# Design review: an antibody Fv against a CarD C-terminal domain-containing protein

The target, a CarD C-terminal domain-containing protein from Gammaproteobacteria: MSAKEAREIINHLKKWQGKLSGKWKVRATANQATIDKGDPFGYAELVKGLSVMQEQITLSATDRKHLNHGIEFLCEELADALGKTHDRVRQIIDKATASQPTVA

The starting Fv, numbered sequentially along each chain: VH: EVQLLESGGGLVQPGGSLRLSCAASGFTIDDYLMSWVRQAPGKGLEWVSSINGEDGPTYYADSVKGRFTISRDNSKNTLYLQMNSLRAEDTAVYYCARHNSYDEPNYDAMVVWGQGTTVTVSS VL: QAVLTQPASLSASPGASASLTCTLRSGINVGRKIIYWYQQKPGSPPQYLLRYNSDSDKQQGSGVPSRFSGSKDASANAGILLISGLQSEDEADYYCMIYHSNSHVFGGGTKLTVL

Computed backbone of the complex, before any changes:
């Protein structure tokens, strides 16, 4: 992806405020479908949603697998597009997801 | 009927080991988040450890990390707590708890409790 | 500083109401935490009462009377357990709990005496 697309994905991580289902099986099915589509913006929503949920609840095994996979995907794609290390991109992702608390 | 029954408590010297068991009936242990919670004599509740269902991760309180190991045996429908390098401050009643159903929006609530098993660590 | 702080004791009369507080440490916002409540009678294990996140996201435990309810006081950074129409069997220890930093954290508990 381009550097411009990478910056748009990071902005989406910061600004997205949608909610994942509270019911773990519904959430797991939806998140697996997002992974199967391979859309970077979908991955950003998945990562944001699960990172916010991790602050409030114990994530299931499936949730953790999906979160880890989403983080790895974004780290690879953004590092390549921005010419940065994975560690630097991981810091960018962590900062982006931490700036938007859940509105309950 | 859903029940949890703890066993394996007893008297042990500091530095010793014990393995607690929690036999579950009326549900499949692998389908739930399971926890150990302890209560020292005359004190409040302290969460010790949790294990998620499926192949999920384990979690530990800082006070027990590196000394305690939570596990389960799905064929026996039993939760375990292996306690090593025991200290006097580990003296407590240890409760096994099952969390709420995965069908609930939030399952961190501990909705089924056992009667507890007593661990005493003294010289 | 403790993550959750509860008063050690509280007394109230039969038929009255009791308001039990669970104050979160500075830096942890009660608006972002689901508050869980448990009752424990002498010689017995704890029992789950209810959880409260908001009026649209709350749950009463199985068999728990409706006179038990949860709320939040944002200005005090606290969860609240309200017990109305107090009965003698409500005399017990009450614990709040939150999920925080991969941990389940309990308050120190409040002993409720019904005089």
């Amino acid at each position: 992806m381009s550097a411009k697309e990478a910056r748009e994905i990071i902005n989406h991580l910061k600004k997205w405020q949608g909610k994942l289902s509270g019911k773990w099986k519904v959430r797991a099915t939806a998140n697996q479908a997002t992974i199967d589509k391979g859309d970077p913006f979908g991955y950003a929503e998945l990562v944001k949603g699960l990172s916010v949920m991790q602050e409030q609840i114990t994530l299931s095994a499936t949730d953790r697998k999906h979160l880890n996979h989403g983080i790895e995907f974004l780290c690879e794609e953004l590092a390549d597009a921005l010419g940065k290390t994975h560690d630097r991109v991981r810091q960018i992702i962590d900062k982006a997801t931490a700036s938007q608390p859940t509105v309950a | 009927e859903v029940q949890l029954l703890e066993s394996g408590g007893g008297l042990v010297q500091p530095g010793g080991s014990l393995r607690l068991s929690c036999a579950a009936s009326g549900f499949t242990i692998d389908d739930y988040l399971m926890s150990w919670v302890r209560q020292a004599p005359g004190k409040g509740l302290e969460w010790v450890s949790s294990i998620n269902g499926e192949d999920g991760p384990t979690y530990y309180a800082d006070s027990v990390k590196g000394r305690f190991t939570i596990s389960r045996d799905n064929s026996k429908n039993t939760l375990y707590l292996q306690m090593n390098s025991l200290r006097a401050e580990d003296t407590a009643v240890y409760y096994c708890a099952r969390h709420n159903s995965y069908d609930e929006p939030n399952y961190d609530a501990m909705v089924v409790w056992g009667q507890g098993t007593t661990v005493t660590v003294s010289s | 500083q403790a993550v959750l702080t509860q008063p050690a004791s509280l007394s109230a009369s039969p038929g009255a109401s009791a308001s039990l507080t669970c104050t979160l440490r500075s830096g942890i916002n009660v608006g972002r935490k689901i508050i869980y409540w448990y009752q424990q009678k002498p010689g017995s294990p704890p029992q789950y009462l209810l959880r409260y996140n908001s009026d649209s996201d709350k749950q009463q435990g199985s068999g728990v009377p409706s006179r038990f309810s949860g709320s939040k006081d944002a200005s005090a950074n606290a969860g609240i357990l309200l017990i109305s129409g107090l009965q003698s069997e409500d005399e017990a220890d009450y614990y709040c709990m939150i999920y925080h930093s991969n941990s389940h954290v309990f308050g120190g508990g409040t002993k409720l005496t019904v005089l």

All structures were computed, so every effect on binding is a prediction rather than a measurement.

## 1. VH N52Q + VH Y59F + VL S54T

VH N52 hydrogen-bonded to the backbone of target L59, VH Y59 lay against target T58 and bonded to R64, and VL S54 grazed target A104. Binding was evaluated for these replacements, which were predicted to help, and the candidate became the running best.

The longer Q52 bonded to the backbone of target L59 and A61 and contacted S60, a plausible but unisolated source of the gain. F59 rested on target T58 and R64 without the hydrogen bond, and T54 made no lasting contact.

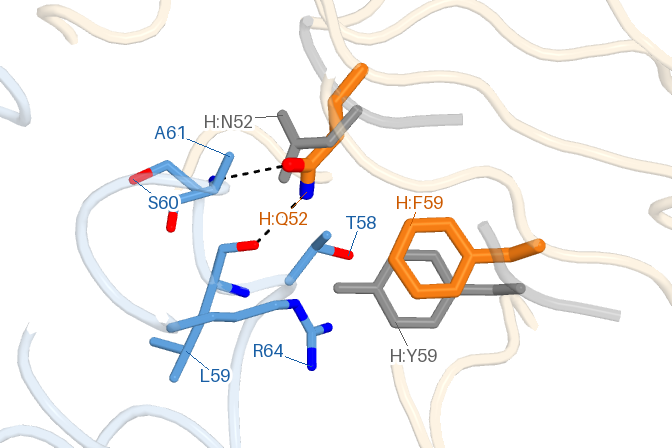
VH N52Q + VH Y59F near target T58, L59, S60, A61 and R64, with old side chains gray, new ones orange and target residues blue. In every panel, a dashed line is a polar contact in that particular model; only those that persist from model to model count as bonds in the text.

## 2. VH Q52E + VL T54S + VL N102G

VH Q52 held target L59 through A61, VL T54 had no steady partner, and VL N102 brushed target R64. Binding-wise, the variant was predicted to be severely impaired and was dropped.

No reliable pose emerged. Glutamate may have put its charge too near the backbone that glutamine's amide had bonded, although the flexible glycine could also have mattered.

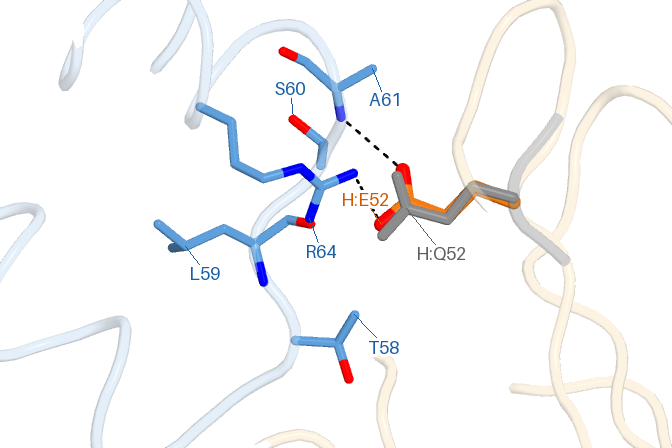
VH Q52E with target T58 through A61 and R64.

## 3. VH G56K + VH Y102M + VL H104L

VH Y102 lay against target W24, while VH G56 and VL H104 skimmed target A61 and T58, respectively. Following these replacements, predicted binding was reduced, and the running best stood.

The complex could not be modelled confidently. Losing an aromatic partner for tryptophan, or glycine's backbone freedom, might have contributed.

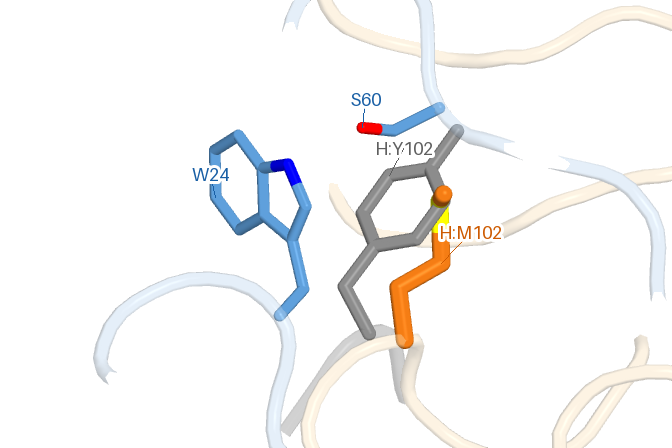
VH Y102M with target W24 and S60.

## 4. VH D108N

VH D108 contacted target I57 and T58, hydrogen-bonding to the threonine's backbone and side chain. Modelled with the target, the D108N variant seemed a weaker binder and was set aside.

Its placement was too uncertain to assign contacts. Because asparagine is nearly the same size, this lone replacement suggested that the carboxylate itself mattered.

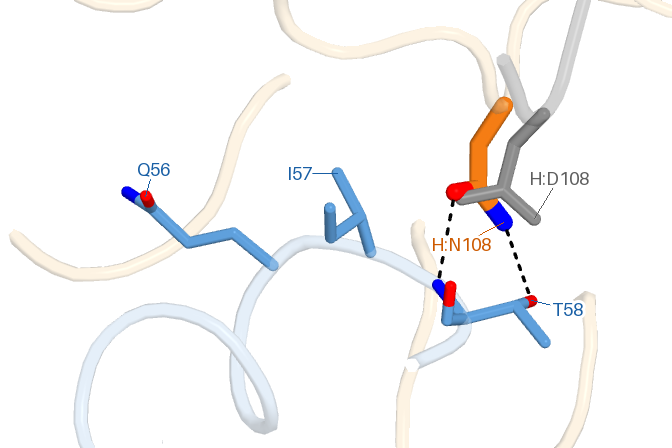
VH D108N with target Q56, I57 and T58.

## 5. VH Y102L + VL N29Y + VL K33D + VL I34N

VH Y102 met target W24, VL K33 bonded to the backbone of target E55, VL I34 grazed target Q56 and I57, and VL N29 had no steady partner. I'd call this candidate a heavy loser for predicted binding, and it was discarded.

Without a trustworthy pose, the cause remained open. VL D33 may have repelled target E55, and leucine may have suited W24 poorly.

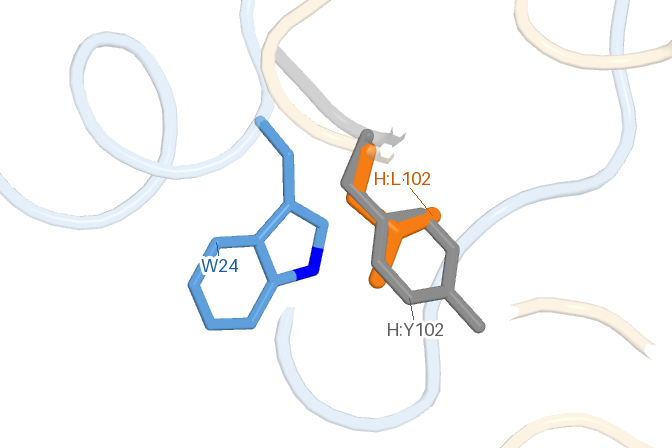
VH Y102L with target W24.

## 6. VH Q52D + VH P57K + VH F59Y + VL Y99N

VH Q52 engaged target L59 through A61, VH P57 touched target R64, and VH F59 touched target T58 and R64. VL Y99 covered target Q56 through T58. Carrying these replacements, the Fv was predicted to bind more strongly than the running best, and succeeded it.

VH D52 and the unchanged VH D55 formed salt bridges with target R64, and D55 also met A61. K57 lay against target R64 and Y59 against T58. VL N99 contacted target I57 and hydrogen-bonded to T58, while VH Y107 lost its bond to the T58 backbone. Charge pairing and a small polar partner for the threonine may both have helped.

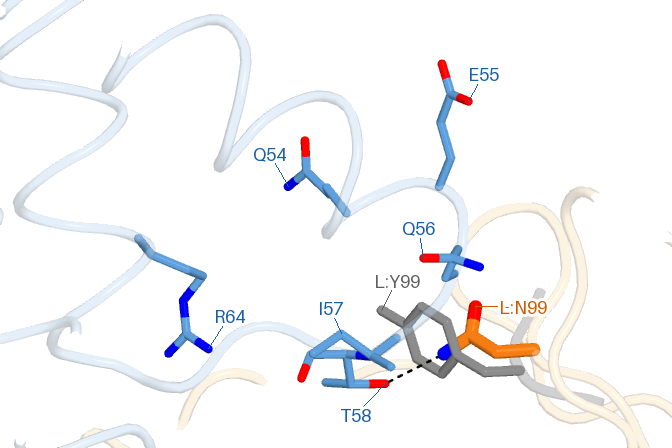
VL Y99N with target Q54 through T58 and R64.

## 7. VH L33F

VH L33, in CDR-H1, rested against target T58. Binding was evaluated for L33F, which helped greatly in the prediction and was carried forward.

F33 spanned target T58 and S60. VH D52 and VH E54 gained bonds to the backbone of target A61, and E54 met W24, although VH D108 lost its bond to the target T58 side chain. The broader ring probably filled space along the target loop and settled CDR-H2 against it.

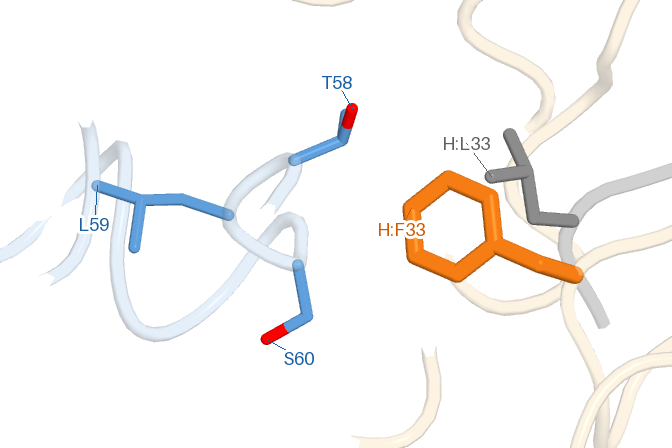
VH L33F with target T58, L59 and S60.

## 8. VH E104D + VL N29S + VL N99Y

VH E104 skimmed target G22, VL N29 had no steady partner, and VL N99 contacted target Q56 and I57 while bonding to T58. Binding-wise, the modelled variant was badly impaired and was not kept.

Y99 covered target Q56 through T58 without the hydrogen bond, and D104 and S29 were unengaged. VH Y107 and VH D108 gained bonds, but VH F33 left target S60, and VH E54 lost target W24 and its A61 bond. The bulkier tyrosine may have shifted the heavy chain's seating.

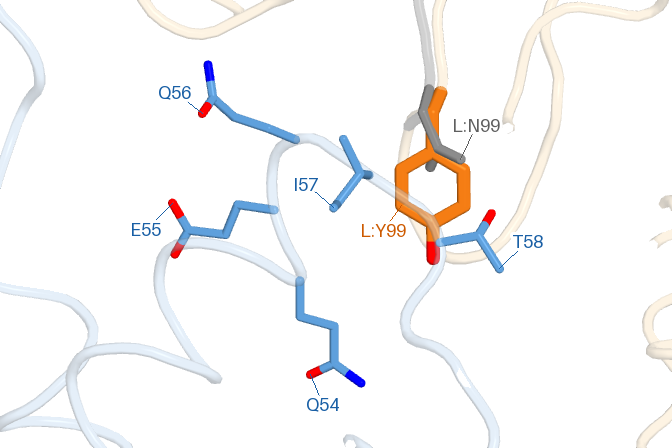
VL N99Y with target Q54 through T58.

## 9. VH K57D

VH K57 lay alongside target R64. Following K57D, computed binding was reduced, so lysine stayed.

D57 formed a salt bridge with target R64, so the contacts did not explain the loss. With VH D52 and VH D55 already paired to that arginine, another acid may have crowded like charges.

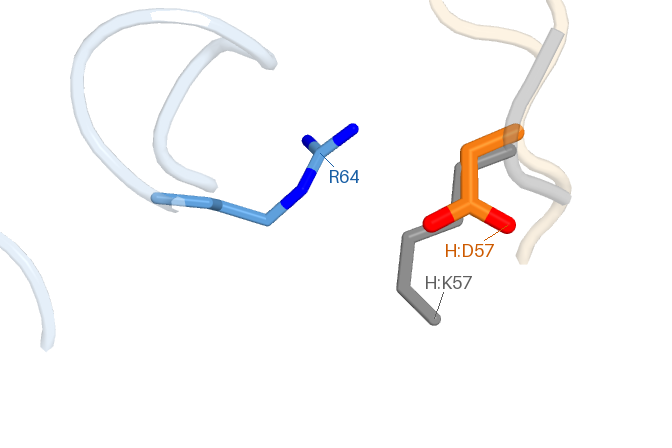
VH K57D with target R64.

## 10. VH E54L + VH D103S + VH Y107V + VL R32P

VH E54 touched target W24 and bonded to A61 and T62, while VH D103 grazed target W24 and K25. VH Y107 contacted target I57 and bonded to the T58 and S60 backbone. VL R32 made a salt bridge to target E55 and, through its own backbone, bonded to Q56. Modelled in the complex, the variant seemed a much weaker binder and was dropped.

L54 kept only contact with target A61, and P32 only the bond to target Q56. S103 and V107 merely brushed target W24 and T58, respectively. The combined loss of polar contacts was the likely cost.

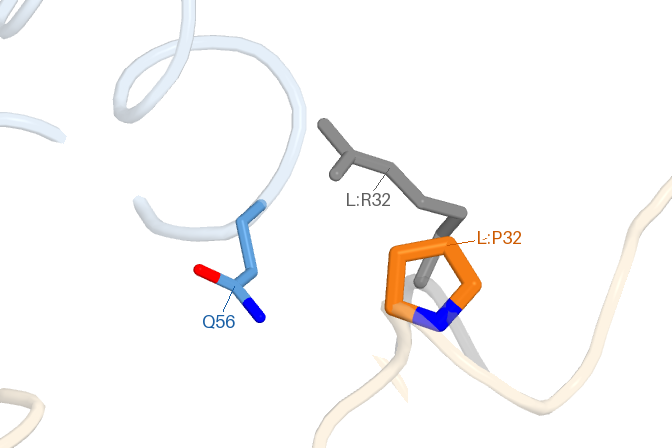
VL R32P near target Q56, with the old binder laid onto the new pose.

## 11. VH K57A + VH E104D + VH Y107P + VL N99Y

VH K57 touched target R64, VH E104 grazed target G22, VH Y107 bonded to the backbone of target T58 and S60, and VL N99 to the T58 side chain. I'd call this combination a loser for predicted binding, and the running best stayed.

A57 scarcely reached target R64, and D104 had no steady partner. P107 and Y99 touched the target without hydrogen bonds, and VH E54 lost target W24 and its backbone bonds. VH D108 regained its bond to target T58, apparently too little to compensate.

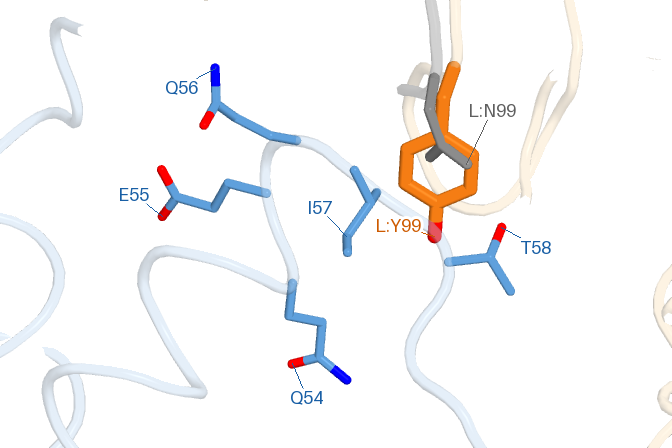
VL N99Y beside target Q54 through T58.

## 12. VH D52I + VH P105E + VL N99Y + VL N102S

VH D52 bonded to target A61 and R64, and VH P105 rested on target G22. VL N99 bonded to target T58, and VL N102 skimmed target I57 and T58. Carrying these replacements, the Fv was expected to bind more weakly than the running best and went no further.

I52 and E105 made only glancing contacts, S102 made no steady ones, and Y99 again touched without bonding. VH F33 lost target S60, and VH E54 lost target W24. The missing salt bridge and the tyrosine's bulk were both plausible causes.

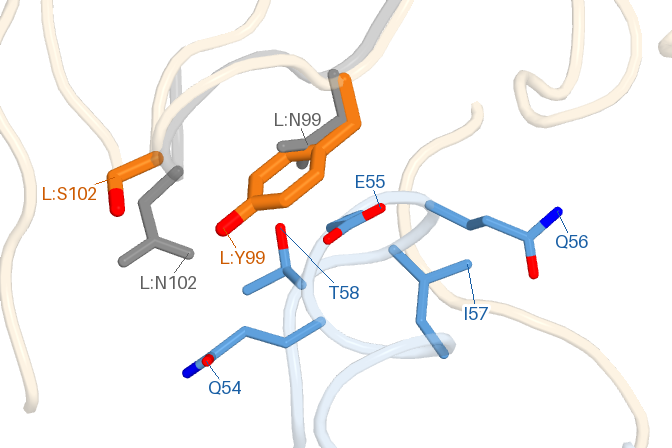
VL N99Y + VL N102S with target Q54 through T58.

## 13. VL N29Y + VL R32S + VL T54V + VL D55M

Of these residues, only VL R32 steadily engaged the target, at E55 and Q56. Binding was evaluated for the set, which was predicted to hurt it greatly, and none was retained.

S32 only grazed target Q56, the other new residues stayed unengaged, and VH P105 lost target G22. Removing the salt bridge was the likeliest cause, though it was not tested alone.

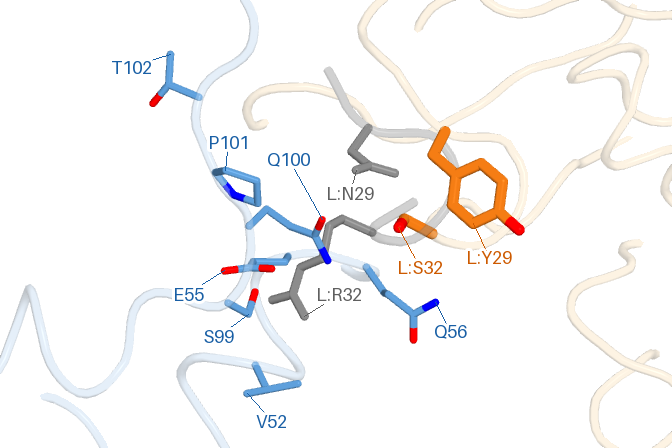
VL R32S + VL N29Y with target V52, E55, Q56 and S99 through T102.

## 14. VH Y102G + VH E104Q + VL G31I + VL Y52N

VH Y102 lay against target W24 and S60, VH E104 brushed target G22, and neither VL residue had a steady partner. Following these replacements, predicted binding was sharply reduced, leaving the running best in place.

G102 and Q104 made only faint contacts around target W24, and the VL positions remained unengaged. VH Y107 gained contact with target S60, but VH F33 lost it, and VH E54 lost target W24 and its A61 bond. Removing the ring may have left this patch unsupported.

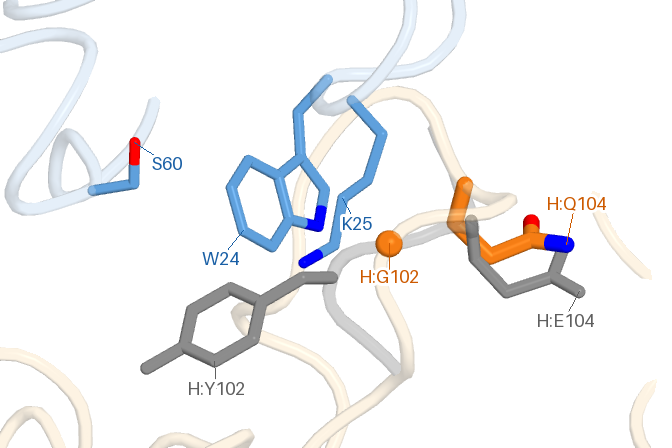
VH E104Q + VH Y102G with target W24, K25 and S60.

## 15. VL R32S + VL Y52F + VL D55L + VL D57P

VL R32 held target E55 and Q56, VL D57 grazed target K19, and VL Y52 and VL D55 had no lasting contacts. Binding-wise, the variant was predicted to be greatly impaired and was discarded.

S32 only skimmed target E55 and Q56, the other new residues were unengaged, and VH P105 again lost target G22. This pointed once more to the arginine, although a reshaped CDR-L2 could not be excluded.

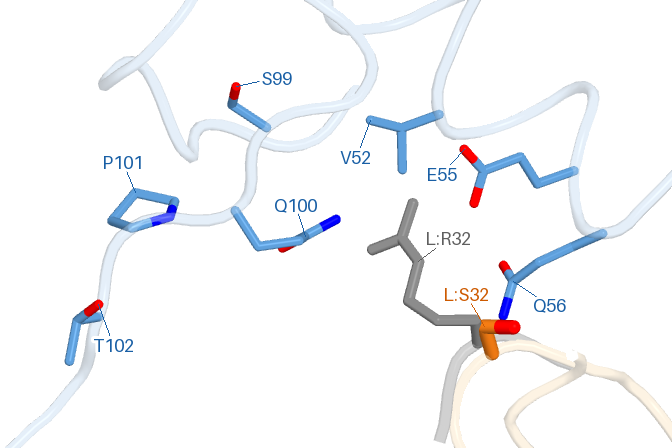
VL R32S with target V52, E55, Q56 and S99 through T102.

## The final design and what the target wants

Candidate 7 was the overall best, differing from the start by VH L33F + VH N52D + VH P57K + VL S54T + VL Y99N. Its interface was modelled confidently, and its predicted binding was far better than the starting Fv's.

The final sequence: VH: EVQLLESGGGLVQPGGSLRLSCAASGFTIDDYFMSWVRQAPGKGLEWVSSIDGEDGKTYYADSVKGRFTISRDNSKNTLYLQMNSLRAEDTAVYYCARHNSYDEPNYDAMVVWGQGTTVTVSS VL: QAVLTQPASLSASPGASASLTCTLRSGINVGRKIIYWYQQKPGSPPQYLLRYNTDSDKQQGSGVPSRFSGSKDASANAGILLISGLQSEDEADYYCMINHSNSHVFGGGTKLTVL

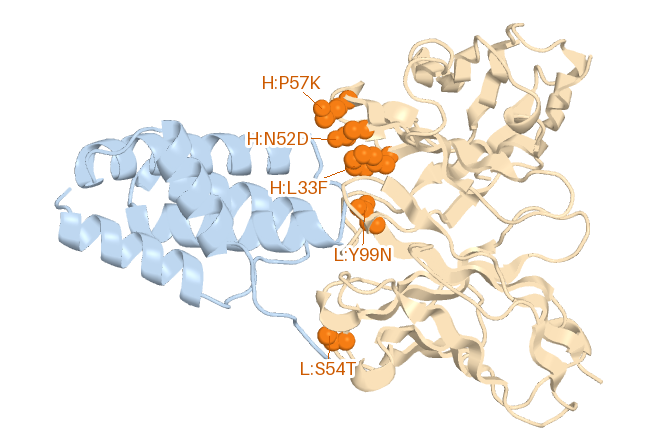
The final complex, with the target pale blue, the binder pale orange and side chains differing from the start as orange spheres.

The predictions favored a close fit around the target's I57 to S60 loop. Single replacements supported phenylalanine over leucine at VH 33 and aspartate over asparagine at VH 108. Combined replacements suggested a small hydrogen-bonding amide at VL 99 and a tyrosine at VH 107 to reach the loop's backbone.

Around that core, and again on combined evidence, they favored a short acid at VH 52, joining VH D55 against target R64, and arginine at VL 32 opposite target E55. They also favored glutamate at VH 54 for target A61 and T62, and an aromatic ring at VH 102 against target W24.

The predictions argued against a further acid at VH 57, restoring tyrosine at VL 99, and trading the hydrogen-bonding side chains at VH 52, 54 and 107 for aliphatic ones.